User: The target is a DUF739 family protein from Limosilactobacillus, possibly a single domain of it, and the binder is a nanobody.

Target sequence: MVYLIFNYDKLKDRMQQLRYNQVSLAKATNIERVTLNQKINNRIMFKQDEILSIANALDIGSDEIGVYFFTLVVKKR

Starting nanobody: QLQLVESGGGLVQAGGSMRLSCAASRNVEGYRMGWHRQAPGKQRELVAKIINWLPSYADSVKGRFTISRDNTKNTVYLQMNSLKVEDTAVYYCAASRGVFNPWYWGQGTQVTVSS

Backbone model:
Amino acid sequence: MVYLIFNYDKLKDRMQQLRYNQVSLAKATNIERVTLNQKINNRIMFKQDEILSIANALDIGSDEIGVYFFTLVVKKR
Amino acid sequence: QLQLVESGGGLVQAGGSMRLSCAASRNVEGYRMGWHRQAPGKQRELVAKIINWLPSYADSVKGRFTISRDNTKNTVYLQMNSLKVEDTAVYYCAASRGVFNPWYWGQGTQVTVSS
Repeated sequence: MVYLIFNYDKLKDRMQQLRYNQVSLAKATNIERVTLNQKINNRIMFKQDEILSIANALDIGSDEIGVYFFTLVVKKR
Repeated sequence: QLQLVESGGGLVQAGGSMRLSCAASRNVEGYRMGWHRQAPGKQRELVAKIINWLPSYADSVKGRFTISRDNTKNTVYLQMNSLKVEDTAVYYCAASRGVFNPWYWGQGTQVTVSS
């Protein structure tokens, strides 16, 4: 099983609340902007260290990482 | 090493206003900044914090206190309005690079609200 699609709406909302865009978040986390864009759009997956770096910058506690990064897309049949 | 120096504390009558300042010894752009307070015989409690540009407040001060920052001056402010005797405490400035990083603390400034 290779096709996991994650819902990043909460992550996007948190970025907006804190006035981060992908450029400024990429700089704050030392993740390349193009790579960050691809990951937020489910084209490639986040690495563990990237998740921690983003959580650190966005004030996301370790107990909240699941809802921000691991909410699966639920499709209705 | 980050050093934080609070100023602006003092004596004020209930219902009055006061503005605290916290100057950082170096660039704090991107830091979490906050104000905590400790009343005599009580534990230190979070009053307000600002993450990048998003402020948040303890329920006891919502609508009365406003946190802000000026990154060009490496300074964070706490505007305190409608002060109550219960707001009497030592107020500490705090800063951290991120949620998983330790806090740096100032020495504190006394705020006394008299009735």

Where do they meet?

Model: The site includes the target's helical residues Gln17, Leu18, Ala55, Asn56 and Ser62, and its loop residues Arg19, Tyr20, Asp59 and Gly61. All structures and changes in binding here are computed rather than measured. Numbering runs sequentially along each chain, not by an antibody scheme.

The binder's Arg32 in CDR1 and Lys49 in CDR2 form salt bridges with target Asp59. CDR2 residues Ile51 to Leu54 cover target Gln17 to Tyr20, while CDR3 residues Val99 to Asn101 gather around target Asn56. This design is the first running best.

User: How does the Ile51His variant bind compared with it?

Model: It is predicted to bind far more weakly. Ile51 rests against target Leu18 and Asp59, whereas the histidine variant has no reliable placement. A polar ring probably suits the leucine less well than an aliphatic side chain does.

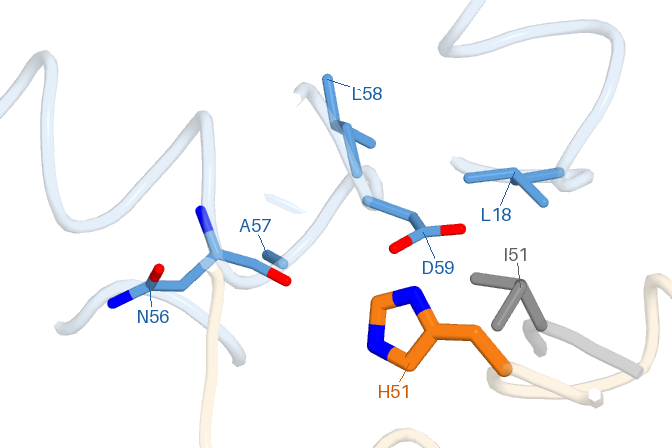
Ile51His near target Leu18 and Asp59, with the old side chain gray, the new one orange and target residues blue. The close-ups each come from a single predicted structure, whose polar contacts are dashed; only those that persist from model to model count as bonds in the text.

User: Up, down or flat: binding after Phe100Asn?

Model: Sharply down, by prediction. Phe100 lies across target Ala55, Asn56, Gly61 and Ser62, and its backbone hydrogen-bonds to Asn56. The variant cannot be placed confidently, perhaps because a small amide cannot cover that patch.

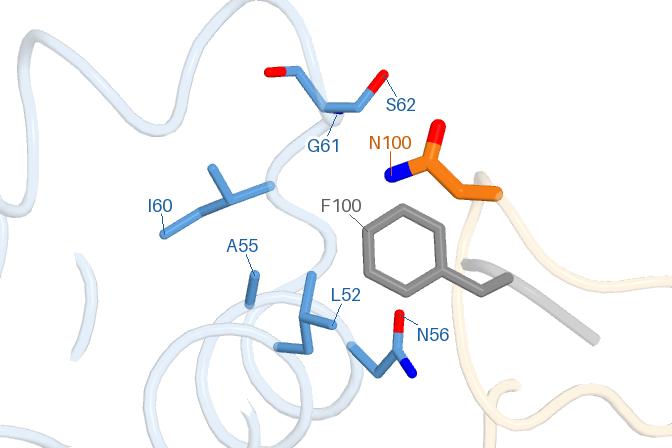
Phe100Asn beside target Ala55, Asn56, Gly61 and Ser62.

User: Assume Phe100Ile is introduced. Is binding predicted to drop?

Model: Yes, it is predicted to drop steeply. No dependable arrangement replaces the ring's contacts. Isoleucine is also hydrophobic, so the ring's size or flatness seems to matter.

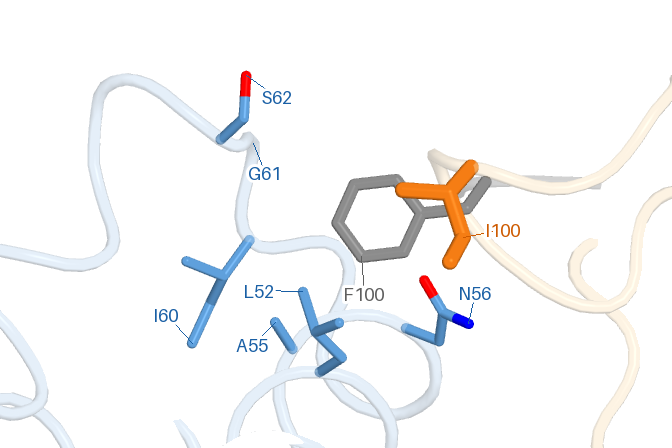
Phe100Ile beside target Ala55, Asn56, Gly61 and Ser62.

User: Does Phe100Ser leave binding unchanged?

Model: No, computed binding goes far down. The variant's position on the target is uncertain, and serine is presumably too small to span Ala55 and Ser62 there.

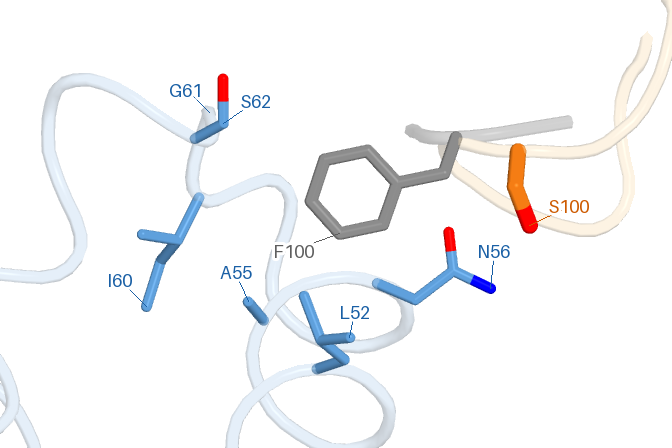
Phe100Ser, overlaid on the earlier design's pose, near target Ala55, Asn56 and Ser62.

User: Is Arg32Asn likely to make the binder stickier?

Model: No, it is expected to be much less sticky. Arg32 pairs with target Asp59, and a short, neutral asparagine cannot form that salt bridge. This may be why no convincing complex emerges.

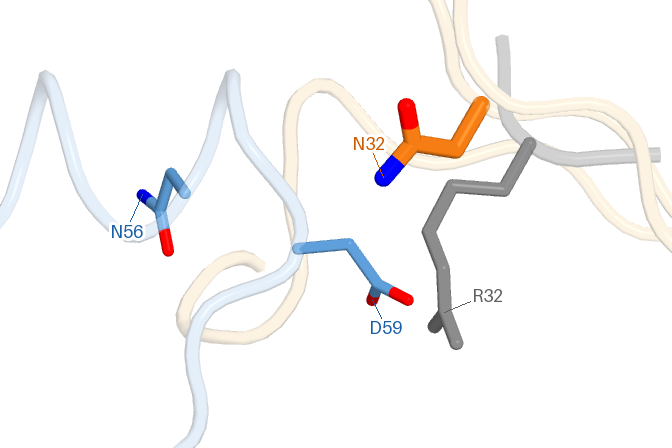
Arg32Asn with target Asn56 and Asp59.

User: Rate Val99Arg as positive, negative or null for affinity.

Model: Positive, as modelled, and it becomes the running best. Arg99 keeps valine's backbone hydrogen bonds to target Asn56 and its packing against Asn56 and Asp59. It adds a salt bridge to Asp59, a hydrogen bond to that residue's backbone, and contact with target Ile60 and Gly61, although binder Phe100 loses touch with Gly61. A long, positive side chain appears to suit this acidic loop.

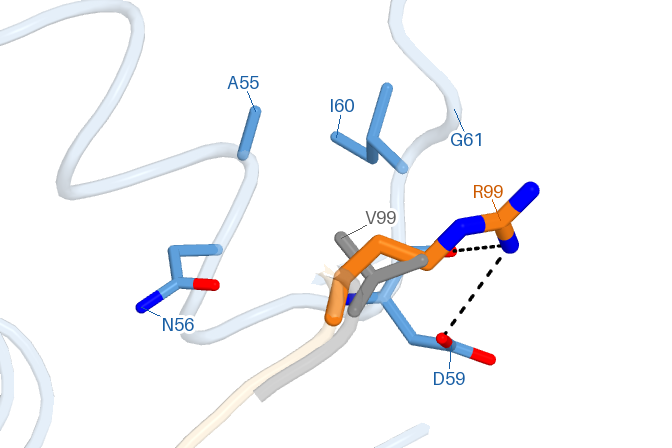
Val99Arg with target Asn56, Asp59, Ile60 and Gly61.

User: How does adding Ile51Phe compare with that running best?

Model: The variant is predicted to bind far more weakly, and it has no trustworthy pose. With both rings failing, the space by target Leu18 and Asp59 seems to favor isoleucine's compact shape.

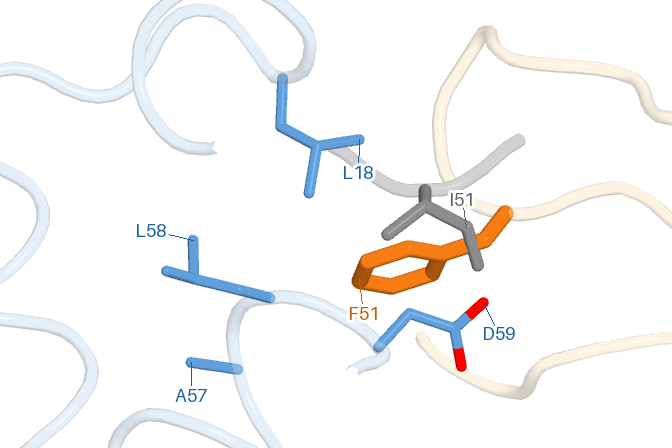
Ile51Phe near target Leu18, Ala57 and Asp59.

User: Is binding up, down or flat after Asn52Leu?

Model: Far down, in the prediction. Asn52 hydrogen-bonds to the backbone of target Leu18 and leans on Tyr20. Leucine is similar in size but cannot make that side-chain bond, which may explain why the variant finds no clear placement.

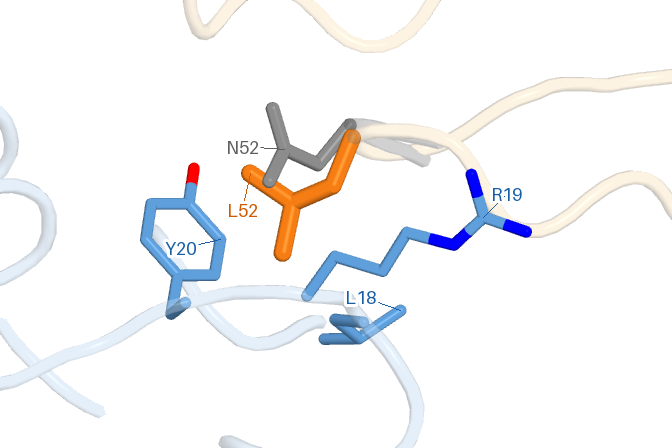
Asn52Leu, overlaid on the earlier design's pose, with target Leu18, Arg19 and Tyr20.

User: Suppose the step is Asn52Trp. Is binding predicted to drop?

Model: Yes, a large drop is predicted. The new contacts cannot be read reliably, but tryptophan is probably too bulky to meet the target's Leu18 backbone as asparagine does.

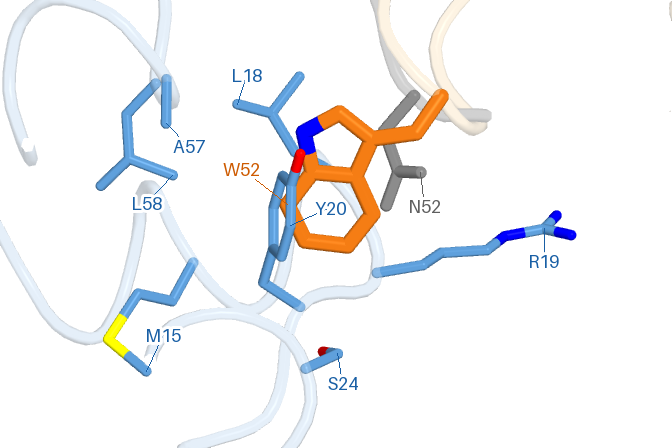
Asn52Trp, overlaid on the earlier design's pose, near target Leu18, Arg19 and Tyr20.

User: Does Gly30Val leave binding unchanged?

Model: No, predicted binding goes up, and Val30 joins Arg99 in the running best. Gly30, in CDR1, only grazes target Tyr20, while valine sits against target Lys27 and Ala28, plausibly adding useful nonpolar contact. Binder Arg32 gains a hydrogen bond to the target's Asn56 backbone and packing against Asp59, and binder Asn52 gains a bond to the target's Arg19 backbone. Binder Lys49 loses its salt bridge.

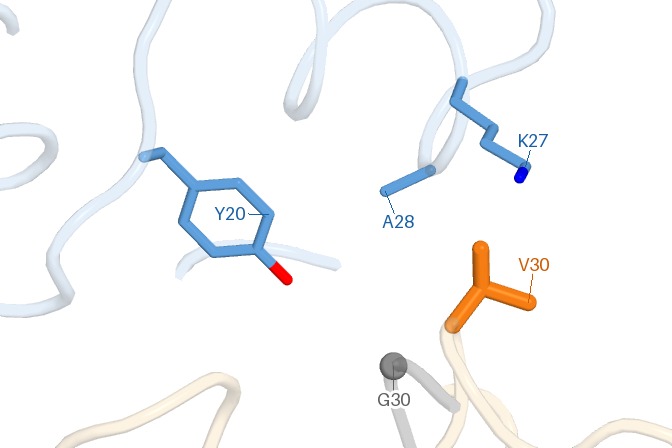
Gly30Val with target Tyr20, Lys27 and Ala28.

User: Is Asn52Thr likely to make the binder stickier?

Model: No, it is modelled as less sticky. Threonine keeps the bond to the target's Leu18 backbone and the contact with Tyr20, but loses the bond to Arg19. Binder Val30 also loses its packing, and binder Glu29 a salt bridge with target Lys27. The binder's Lys49 bridge returns and its Trp53 bonds to the target's Gln17 backbone, apparently without making up the difference.

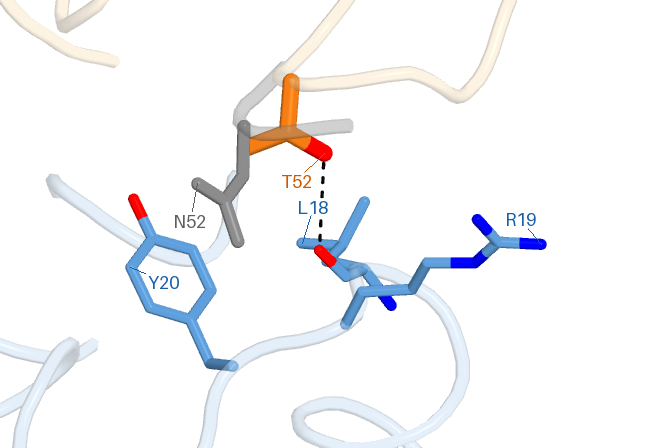
Asn52Thr with target Leu18, Arg19 and Tyr20.

User: Is Gly98Asn positive, negative or null for affinity?

Model: Strongly negative, by prediction. Gly98, in CDR3, only brushes target Asn56, and the variant has no credible pose, so contacts do not explain the result. The loop may need glycine's flexibility or small size.

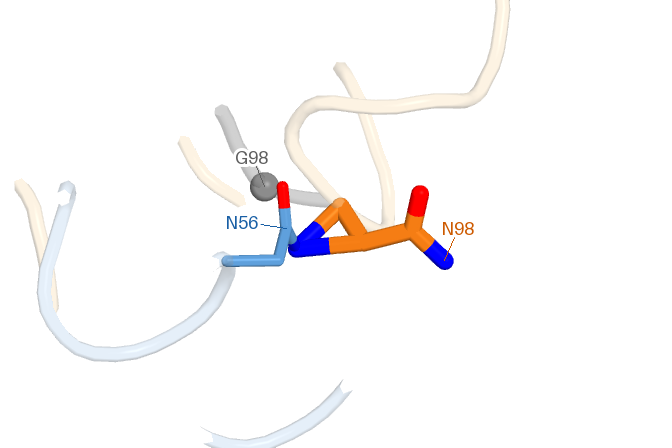
Gly98Asn beside target Asn56.

User: Describe how Asn52Phe binds compared with the running best.

Model: It is expected to bind far more weakly. Its placement is unresolved, and a phenyl ring cannot replace asparagine's hydrogen bonds to the target's Leu18 and Arg19 backbone. That fits the milder loss with threonine, which keeps part of the bonding.

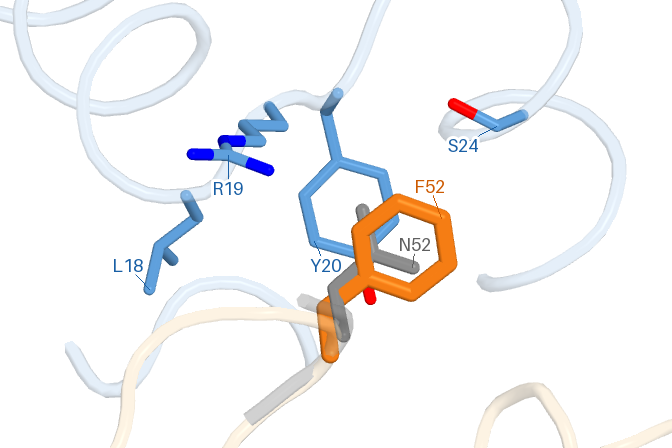
Asn52Phe near target Leu18, Arg19, Tyr20 and Ser24.

User: Up, down or flat: binding after Arg32His?

Model: Up, as computed, so His32 enters the running best. It gives up arginine's salt bridge with target Asp59 but still touches that residue, keeps the hydrogen bond to the target's Asn56 backbone and adds one to the Ala57 backbone. Binder Lys49 regains its bridge to Asp59, and binder Arg99's bond to the Asp59 backbone reappears. With those two balancing the charge, a compact hydrogen-bonding ring may serve better here.

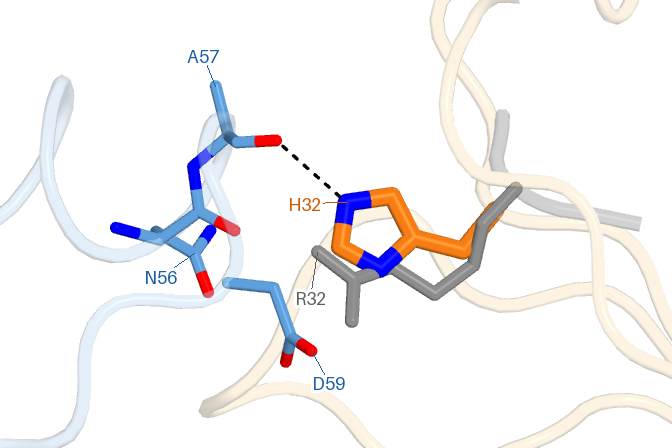
Arg32His with target Asn56, Ala57 and Asp59.

User: Assume Phe100Val is introduced. Is binding predicted to drop?

Model: Yes, it is predicted to drop a long way. Valine keeps the contacts with target Asn56 but loses Ala55 and Ser62. Binder His32 no longer rests on target Asp59, and binder Arg99 loses its backbone-to-backbone bond with target Asn56 and its contact with Ile60. The ring seems to help seat its neighbors too.

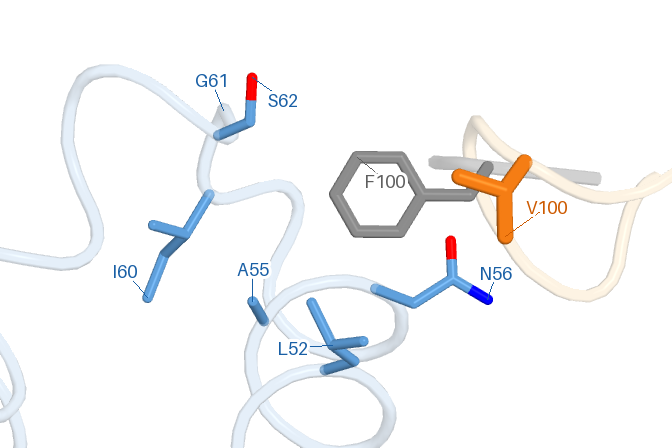
Phe100Val beside target Ala55, Asn56, Ile60 and Ser62.

User: Does Val30Met leave binding unchanged?

Model: No, modelled binding goes down, so Val30 stays. Methionine still contacts target Lys27 and Ala28, but binder Glu29 loses its salt bridge with Lys27. The longer side chain may disturb that pairing.

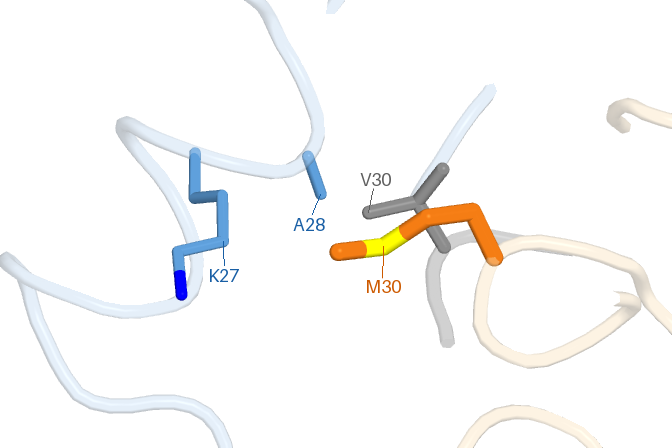
Val30Met with target Lys27 and Ala28.

User: Which design is best overall?

Model: The Gly30Val/Arg32His/Val99Arg variant, which is predicted to bind far better than the start and has a confidently modelled interface.

Its sequence: QLQLVESGGGLVQAGGSMRLSCAASRNVEVYHMGWHRQAPGKQRELVAKIINWLPSYADSVKGRFTISRDNTKNTVYLQMNSLKVEDTAVYYCAASRGRFNPWYWGQGTQVTVSS

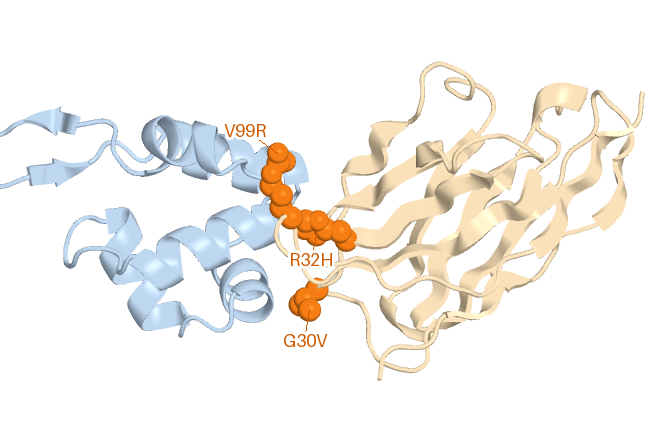
The whole final complex, with the target pale blue, the binder pale orange and the Gly30Val/Arg32His/Val99Arg side chains as orange spheres.

User: What does this target want from a binder?

Model: The predictions favor surrounding target Asn56 and Asp59 with positive side chains at binder positions 49 and 99, a hydrogen-bonding histidine at 32 and a phenylalanine at 100. Near target Leu18, they favor a compact aliphatic residue at 51 and an asparagine at 52 to bond with the target's backbone. By target Lys27 and Ala28, they favor a small hydrophobic residue at 30 that leaves binder Glu29's salt bridge intact.

They disfavor rings at 51, hydrophobic replacements or threonine at 52, smaller nonaromatic residues at 100 and methionine at 30. Asparagine also fares badly in place of the binder's Gly98, and at 32 in the starting design.